Round by round: redesigning a minibinder for a Helotiales deoxyribosyltransferase

The target is a nucleoside 2-deoxyribosyltransferase domain-containing protein from Helotiales, and the binder is a 63-residue minibinder.

Target sequence: MSAPESNPSLPATAAPHPKANIIKAPLPLPSPLQTPSIFLSGFISPADDCWRDTLSEELSHSSVTIINPLRRDWDSTWKASLTDSKFVNQVTWELNALEQADIVVVNLGVNTEASISLMELGFVAGRGKAIVVCCADEYKNSGNVRVFCEKLGITVVKTLKDLISSTEQALERFTSV

Starting design: MREEDRRRLEAGEELARETYAELQARLRAAGDGDDEEIASIEWQLVMIGAILPRIAEYLAELD

Every structure and every outcome below was computed by a structure prediction model, and none has been tested at the bench.

Round 1 made three swaps on the binder's second helix: Q44K, R54N and Y58F. The modelled interaction got weaker, so the starting design stayed the current lead. There, Q44 packed against the target's I116, R54 formed a salt bridge with the target's E99 and lay against its F123, and Y58 covered F123 and R127. The new version was not placed reliably enough to read its contacts. One plausible factor is that asparagine has no charge with which to answer E99.

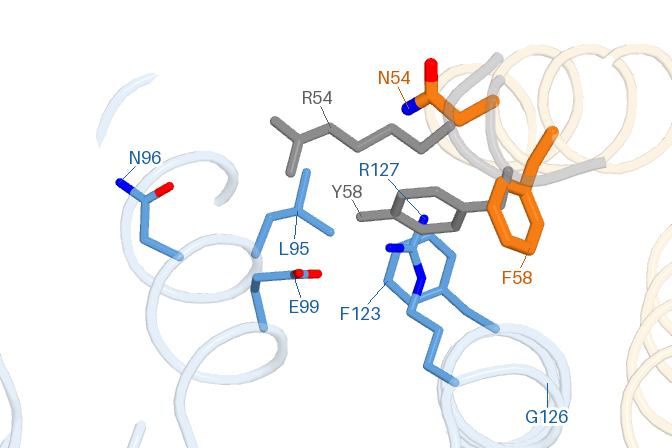
Close-up of R54N and Y58F, with the old side chains in gray, the new ones in orange and the target's L95, N96, E99, F123, G126 and R127 in blue. Here and below, any dashes link polar atoms that lie close in one sampled model; the text follows the consensus of the predictions, so the two can differ.

Round 2 changed one residue on each helix: R8G on the first and I51A on the second. This was predicted to strengthen binding by a large margin, and the pair became the current lead. R8 had hydrogen-bonded to the target's backbone at A125 and L152, while G8 made only faint contact there. A51, though smaller than isoleucine, still met the target's L95, M119 and F123. Nearby, the binder's M47 reached M119 and R54 gained a hydrogen bond to N96. Perhaps the slimmer residue at 51 simply fitted more easily, but the two swaps were not separated.

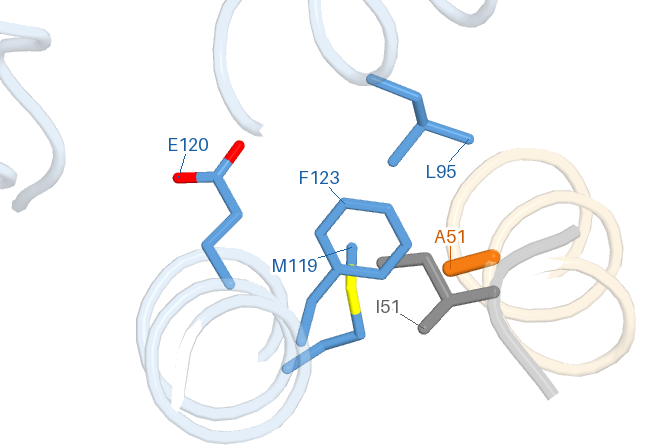
Close-up of I51A beside the target's L95, M119, E120 and F123.

Round 3 tried E4A and A11F, both on the first helix. The computed interaction became much weaker, and the lead was kept. E4 had no steady partner on the target before or after the swap. Position 11 touched the target's F148 both as alanine and as phenylalanine. Elsewhere, the binder's L15 lost L121 and M47 lost E94, while Y58 gained contacts with E99 and F123. These mixed changes don't account for so large a drop.

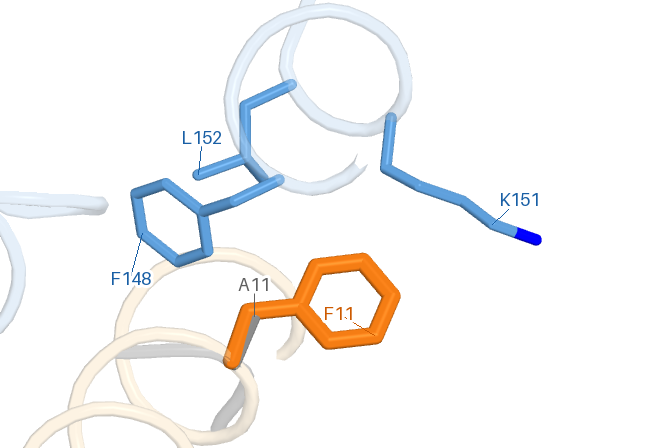
Close-up of A11F near the target's F148, K151 and L152.

Round 4 paired A11F with W43Y, on the second helix. Binding was predicted to weaken greatly, so neither swap was carried forward. F11 rested on the target's F148 and also reached K151. W43 had packed against two aromatic residues of the target, W74 and F87. Y43 gave up both, touching V91 and hydrogen-bonding to E94 instead. The smaller tyrosine ring may have been a poor substitute for tryptophan's broad aromatic surface, though A11F was also present.

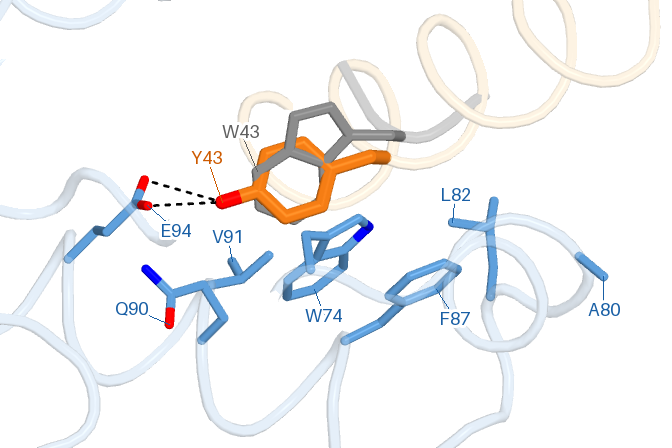
Close-up of W43Y among the target's W74, A80, L82, F87, Q90, V91 and E94.

Round 5 combined D5K, R7I and A11F on the first helix with A39F on the second. The modelled interaction became far stronger, and all four swaps entered the current lead. K5 now packed on the target's G126, and I7 settled against F148, K151 and L152, where R7 had made only slight contact. F11 kept its place on F148. F39 gained a broad set of neighbors: W74, S76, W78, A80 and F87. The binder also shifted on the target, so credit can't be divided, but added greasy and aromatic surface is a reasonable explanation.

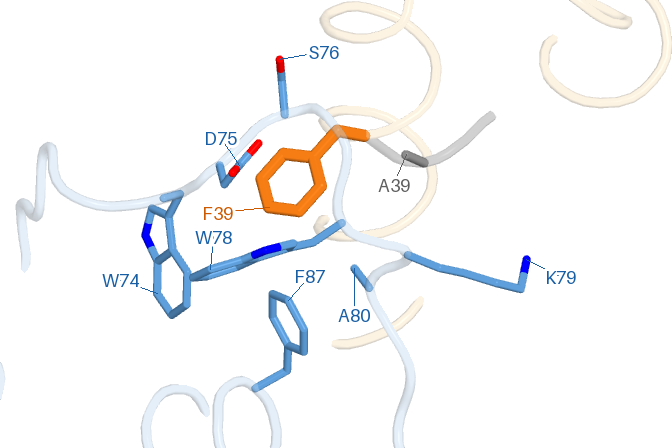
Close-up of A39F with the target's W74, D75, S76, W78, K79, A80 and F87.

Round 6 returned to the first helix with E4A and F11T. Binding was predicted to be much weaker, and the lead did not change. E4 had been packing on the target's L152, a contact that all but vanished with alanine. T11 still touched F148, but the binder's I7 lost that same residue, and V46 lost V91. Threonine is smaller than phenylalanine and not aromatic, so it probably offered F148 less.

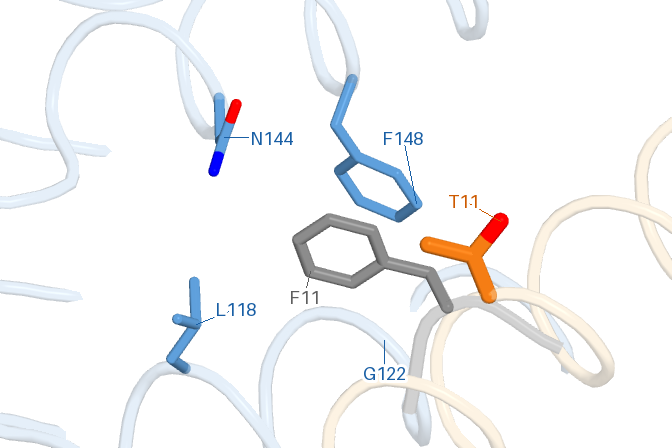
Close-up of F11T near the target's L118, G122, N144 and F148.

Round 7 tested E4R, I7V and F11M together, all on the first helix. The result was a much weaker computed interaction, leaving the lead in place. R4 found no steady partner, losing E4's contact with the target's L152. M11 held F148 and added K151. V7, however, kept only a trace of contact with L152, where I7 had covered F148, K151 and L152. Valine's shorter side chain may have cost the binder some of that coverage.

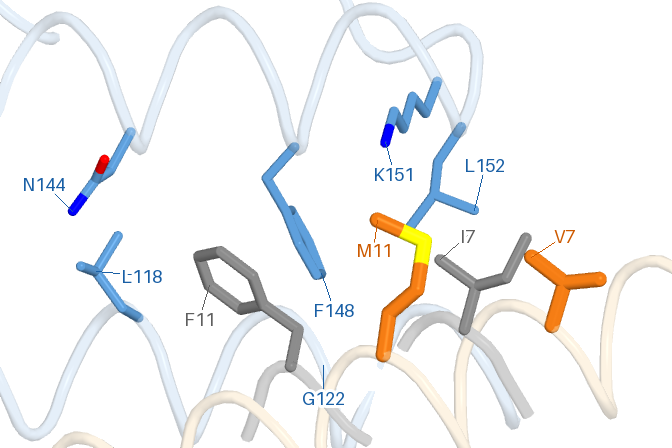
Close-up of F11M and I7V with the target's L118, G122, N144, F148, K151 and L152.

Round 8 made four modest swaps: K5R and G8A on the first helix, A50S and I55V on the second. They were predicted to weaken binding severely, and the lead stood. R5, S50 and V55 kept their predecessors' contacts with the target's G126, V91 and F123 respectively. A8 packed more firmly than glycine, on A125 and F148, yet its neighbor I7 lost F148, K151 and L152 altogether. The binder's E61 gained a salt bridge with R127. Alanine's extra bulk at position 8 may have come at I7's expense.

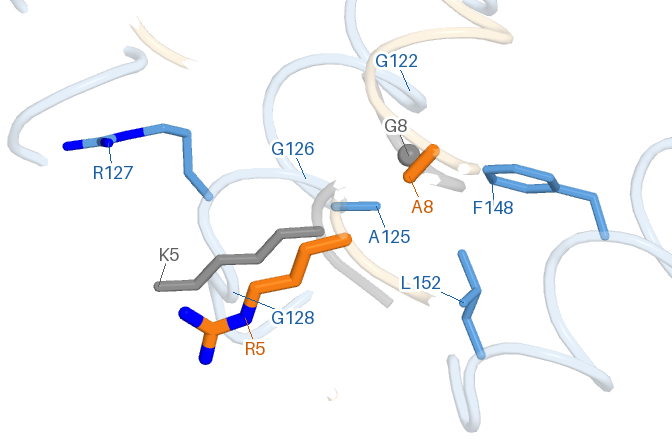
Close-up of G8A and K5R with the target's G122, A125, G126, R127, G128, F148 and L152.

Round 9 put F39A, E42R and A51L on the second helix. The modelled interaction weakened, and the lead was retained. A39 touched only the target's K79, losing the five contacts F39 had made. E42 had formed a salt bridge with K79 and a hydrogen bond to the backbone of A80, whereas R42 had no steady contact. L51 traded L95 for F123 while keeping M119. Arginine carries the same positive charge as K79, which would discourage it from taking over E42's role.

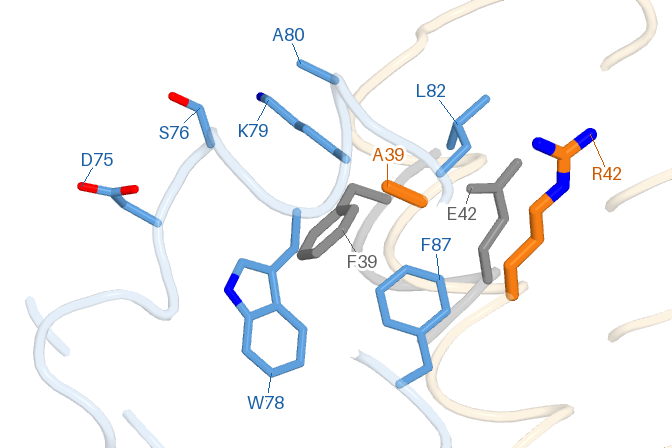
Close-up of F39A and E42R with the target's D75, S76, W78, K79, A80, L82 and F87.

Round 10 introduced threonine twice, as L15T on the first helix and Y58T on the second. The predicted strength was essentially unchanged, so the lead remained as it was. T15 kept L15's contact with the target's L118 and added M119. Y58 had hydrogen-bonded to E99 and packed on E99, F123 and R127; T58 kept only R127, through a hydrogen bond. The binder's L9 picked up F123, which may have offset part of that loss.

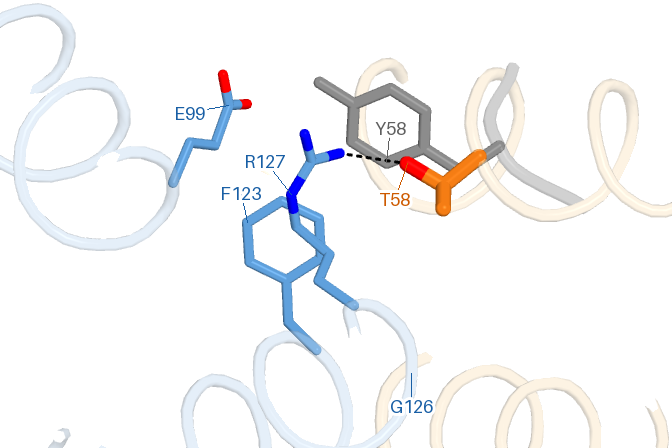
Close-up of Y58T beside the target's E99, F123, G126 and R127.

Round 11 swapped L9M on the first helix and V46I and R54K on the second. Binding was predicted to weaken by a large amount, and the lead held. M9 gained the target's F123 and R127 while keeping G126. I46 stayed on A80, S81 and L82 but lost V91. K54 preserved the salt bridge with E99 but lost the hydrogen bond to N96 and the contact with F123. Lysine matches arginine's charge but has fewer groups for hydrogen bonding, a possible part of the cause.

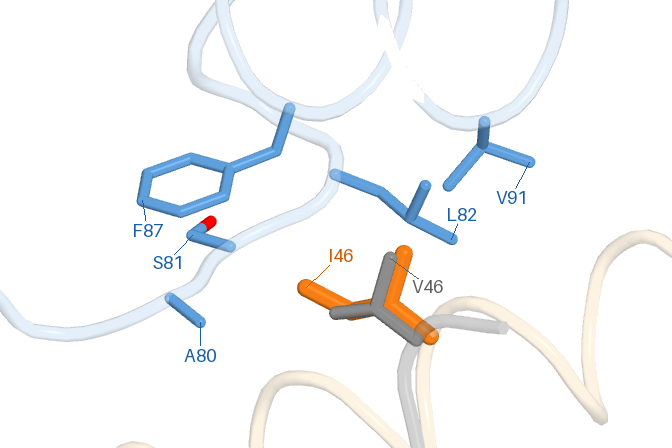
Close-up of V46I beside the target's A80, S81, L82, F87 and V91.

Round 12 brought L9V and F11W on the first helix and E36Q on the second. The computed interaction was much weaker, and the lead was unaltered. V9 only grazed the target's G126, which L9 had packed against. W11 stayed on F148 and Q36 stayed on S76, but I7 lost both F148 and L152. Tryptophan is bulkier than phenylalanine and may have crowded I7, although L9V could have contributed too.

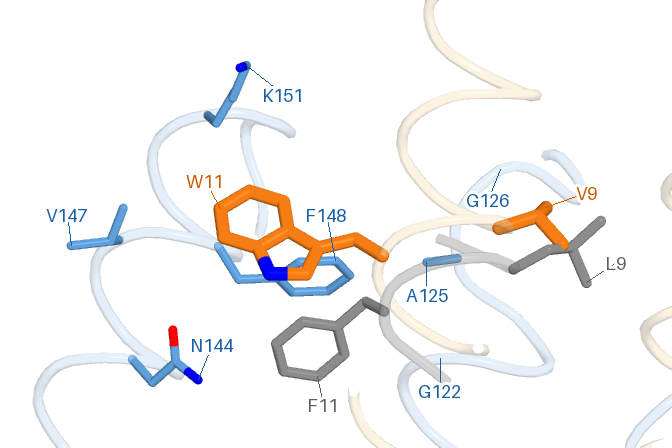
Close-up of F11W and L9V near the target's G122, A125, G126, N144, V147, F148 and K151.

Round 13 combined E4V on the first helix with F39L, E42W and Y58E on the second. Predicted binding fell sharply, and the lead survived intact. V4 kept the target's L152 and added G126. L39 held only S76 and K79, losing the aromatic neighbors W74, W78 and F87. W42 packed on K79 and L82 without E42's salt bridge. E58 paired with R127 but also sat close to E99, and repulsion between those two negative charges is one likely cost among several.

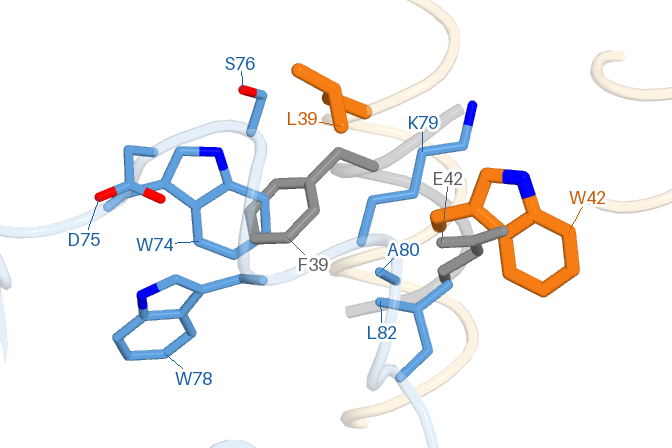
Close-up of F39L and E42W with the target's W74, D75, S76, W78, K79, A80 and L82.

Round 14 tried I7V on the first helix alongside E42Y and A50V on the second. This was predicted to weaken binding, and the lead was not replaced. V7 this time kept the target's F148, K151 and L152, and V50 kept V91 while adding L95. Y42 touched only L82, and the binder's F39 lost W78 and A80. Tyrosine lacks the negative charge that let E42 pair with K79, which may explain some of the decline.

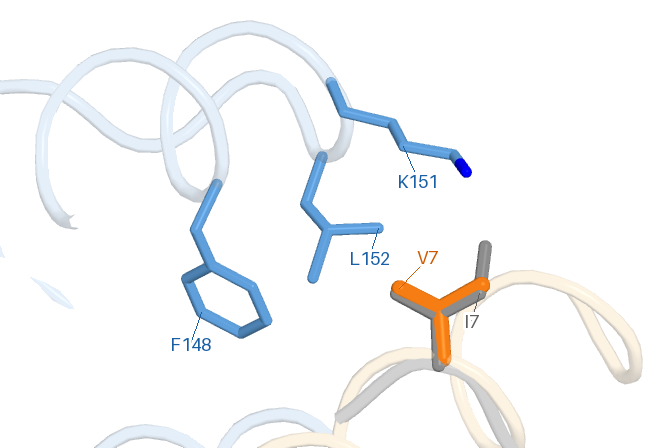
Close-up of I7V against the target's F148, K151 and L152.

Round 15 placed L15P on the first helix and Y58D on the second. The modelled interaction grew weaker, so the lead carried on unchanged. P15 still packed on the target's L118. D58 formed a salt bridge with R127 but lay close to the like-charged E99, which Y58 had met with a hydrogen bond. On the first helix, K5 and L9 both came away from G126. An acid facing E99 is a plausible liability here, but the proline swap can't be ruled out.

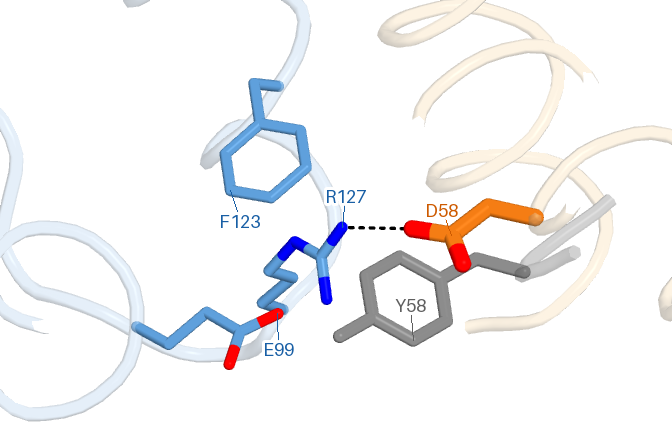
Close-up of Y58D with the target's E99, F123 and R127.

Round 16 used F11L on the first helix, with D35Y and E36D on the second. Binding was predicted to suffer a large loss, and the lead stayed put. L11 remained on the target's F148, Y35 packed on T77, and D36 hydrogen-bonded to S76. Against those local contacts, E4 lost L152 and I7 lost F148 and K151. Leucine has no aromatic ring to set against F148, which may have loosened this end of the interface.

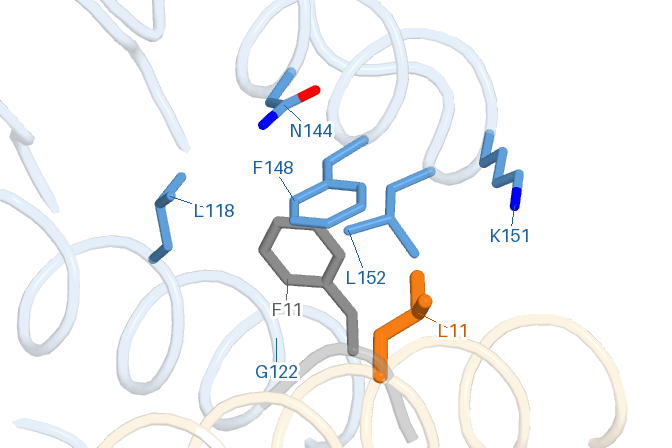
Close-up of F11L near the target's L118, G122, N144, F148, K151 and L152.

Round 17 tested F11Q on the first helix and A51V on the second. The computed interaction weakened greatly, and the lead was kept. Q11 still touched the target's F148, but I7 lost F148 and K151. V51 held M119 and lost L95, while E42 no longer packed on K79. Glutamine's polar side chain is a poorer match for an aromatic ring than phenylalanine, though the bulkier residue at 51 may also have mattered.

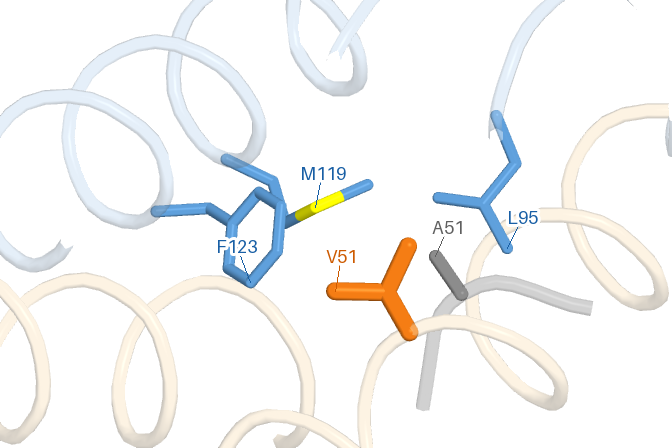
Close-up of A51V beside the target's L95, M119 and F123.

Round 18 changed K5E and L9R on the first helix and E42H on the second. Predicted binding dropped steeply, and none of the three was adopted. In the lead, K5 and L9 both packed on the target's G126, and E42 held K79 by a salt bridge. The model gave no dependable placement for the new version, so its contacts can't be compared. Histidine can't supply the negative charge that paired with K79, which is one possible reason.

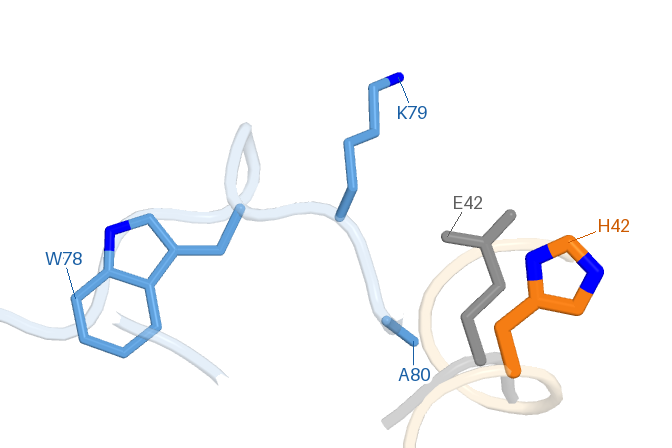
Close-up of E42H with the target's W78, K79 and A80.

Round 19 made G12A and L15V on the first helix and D35G on the second. The modelled interaction became stronger, and the three swaps joined the lead. G12 had only skimmed the target's M119, G122 and F123; A12 packed on all three. V15 kept L118 and added M119. G35 retained just a faint touch on S76, much as D35 had. The small, greasy alanine probably filled space that glycine had left open, though its share of the gain wasn't isolated.

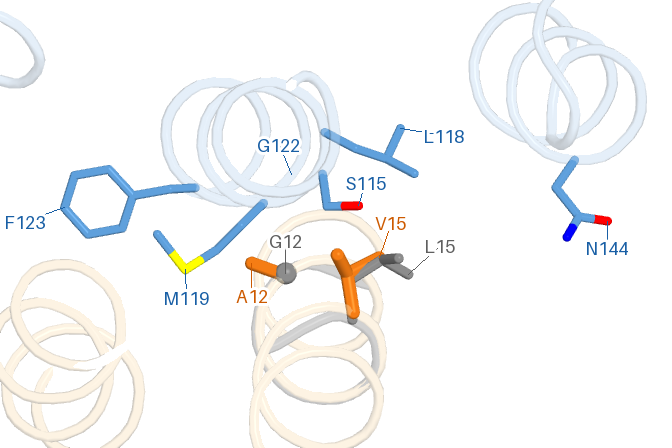
Close-up of G12A and L15V with the target's S115, L118, M119, G122, F123 and N144.

That last version was the best of the run, with a predicted interaction far stronger than the starting design's.

Final design: MREEKRIGLEFAEEVARETYAELQARLRAAGDGDGEEIFSIEWQLVMIGAALPRIAEYLAELD

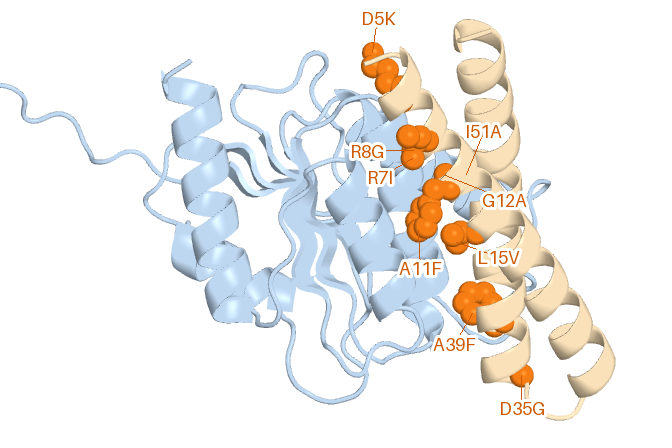
The whole final complex, with the target in pale blue, the binder in pale orange and the side chains that differ from the start as orange spheres.

What does this target want from a binder? No swap was tested alone, so these lessons are what the predictions favor, not settled rules.

On the first helix, the predictions favor isoleucine at 7 and phenylalanine at 11, facing the target's F148, K151 and L152. Valine at 7 appeared only in weaker designs, as did threonine, methionine, tryptophan, leucine and glutamine at 11. F11 itself first appeared in two losing combinations, so it seems to depend on its surroundings. E4, which packs on L152, is best left alone. Small residues suit positions 8 and 12: glycine at 8, and alanine at 12 against M119, G122 and F123. Position 15 looks more tolerant, since valine was in the best design and threonine in a neutral one.

On the second helix, large aromatics belong at 39 and 43, where F39 and W43 meet the target's W74, A80 and F87. Between them, position 42 calls for glutamate to pair with K79; arginine, tryptophan, tyrosine and histidine all came in weaker designs. Alanine fits position 51 beside M119, while leucine and valine fared poorly in combination. Arginine at 54 answers both E99 and N96. Tyrosine at 58 is a sound choice near E99 and R127, though threonine there accompanied an unchanged result.

The things to avoid are acids at 58, close to E99, loss of the negative charge at 42, and extra bulk at 8 or 51. A swap that keeps its own contact can still coincide with losses next door, as I7 showed repeatedly, so neighbors deserve as much attention as the changed residue.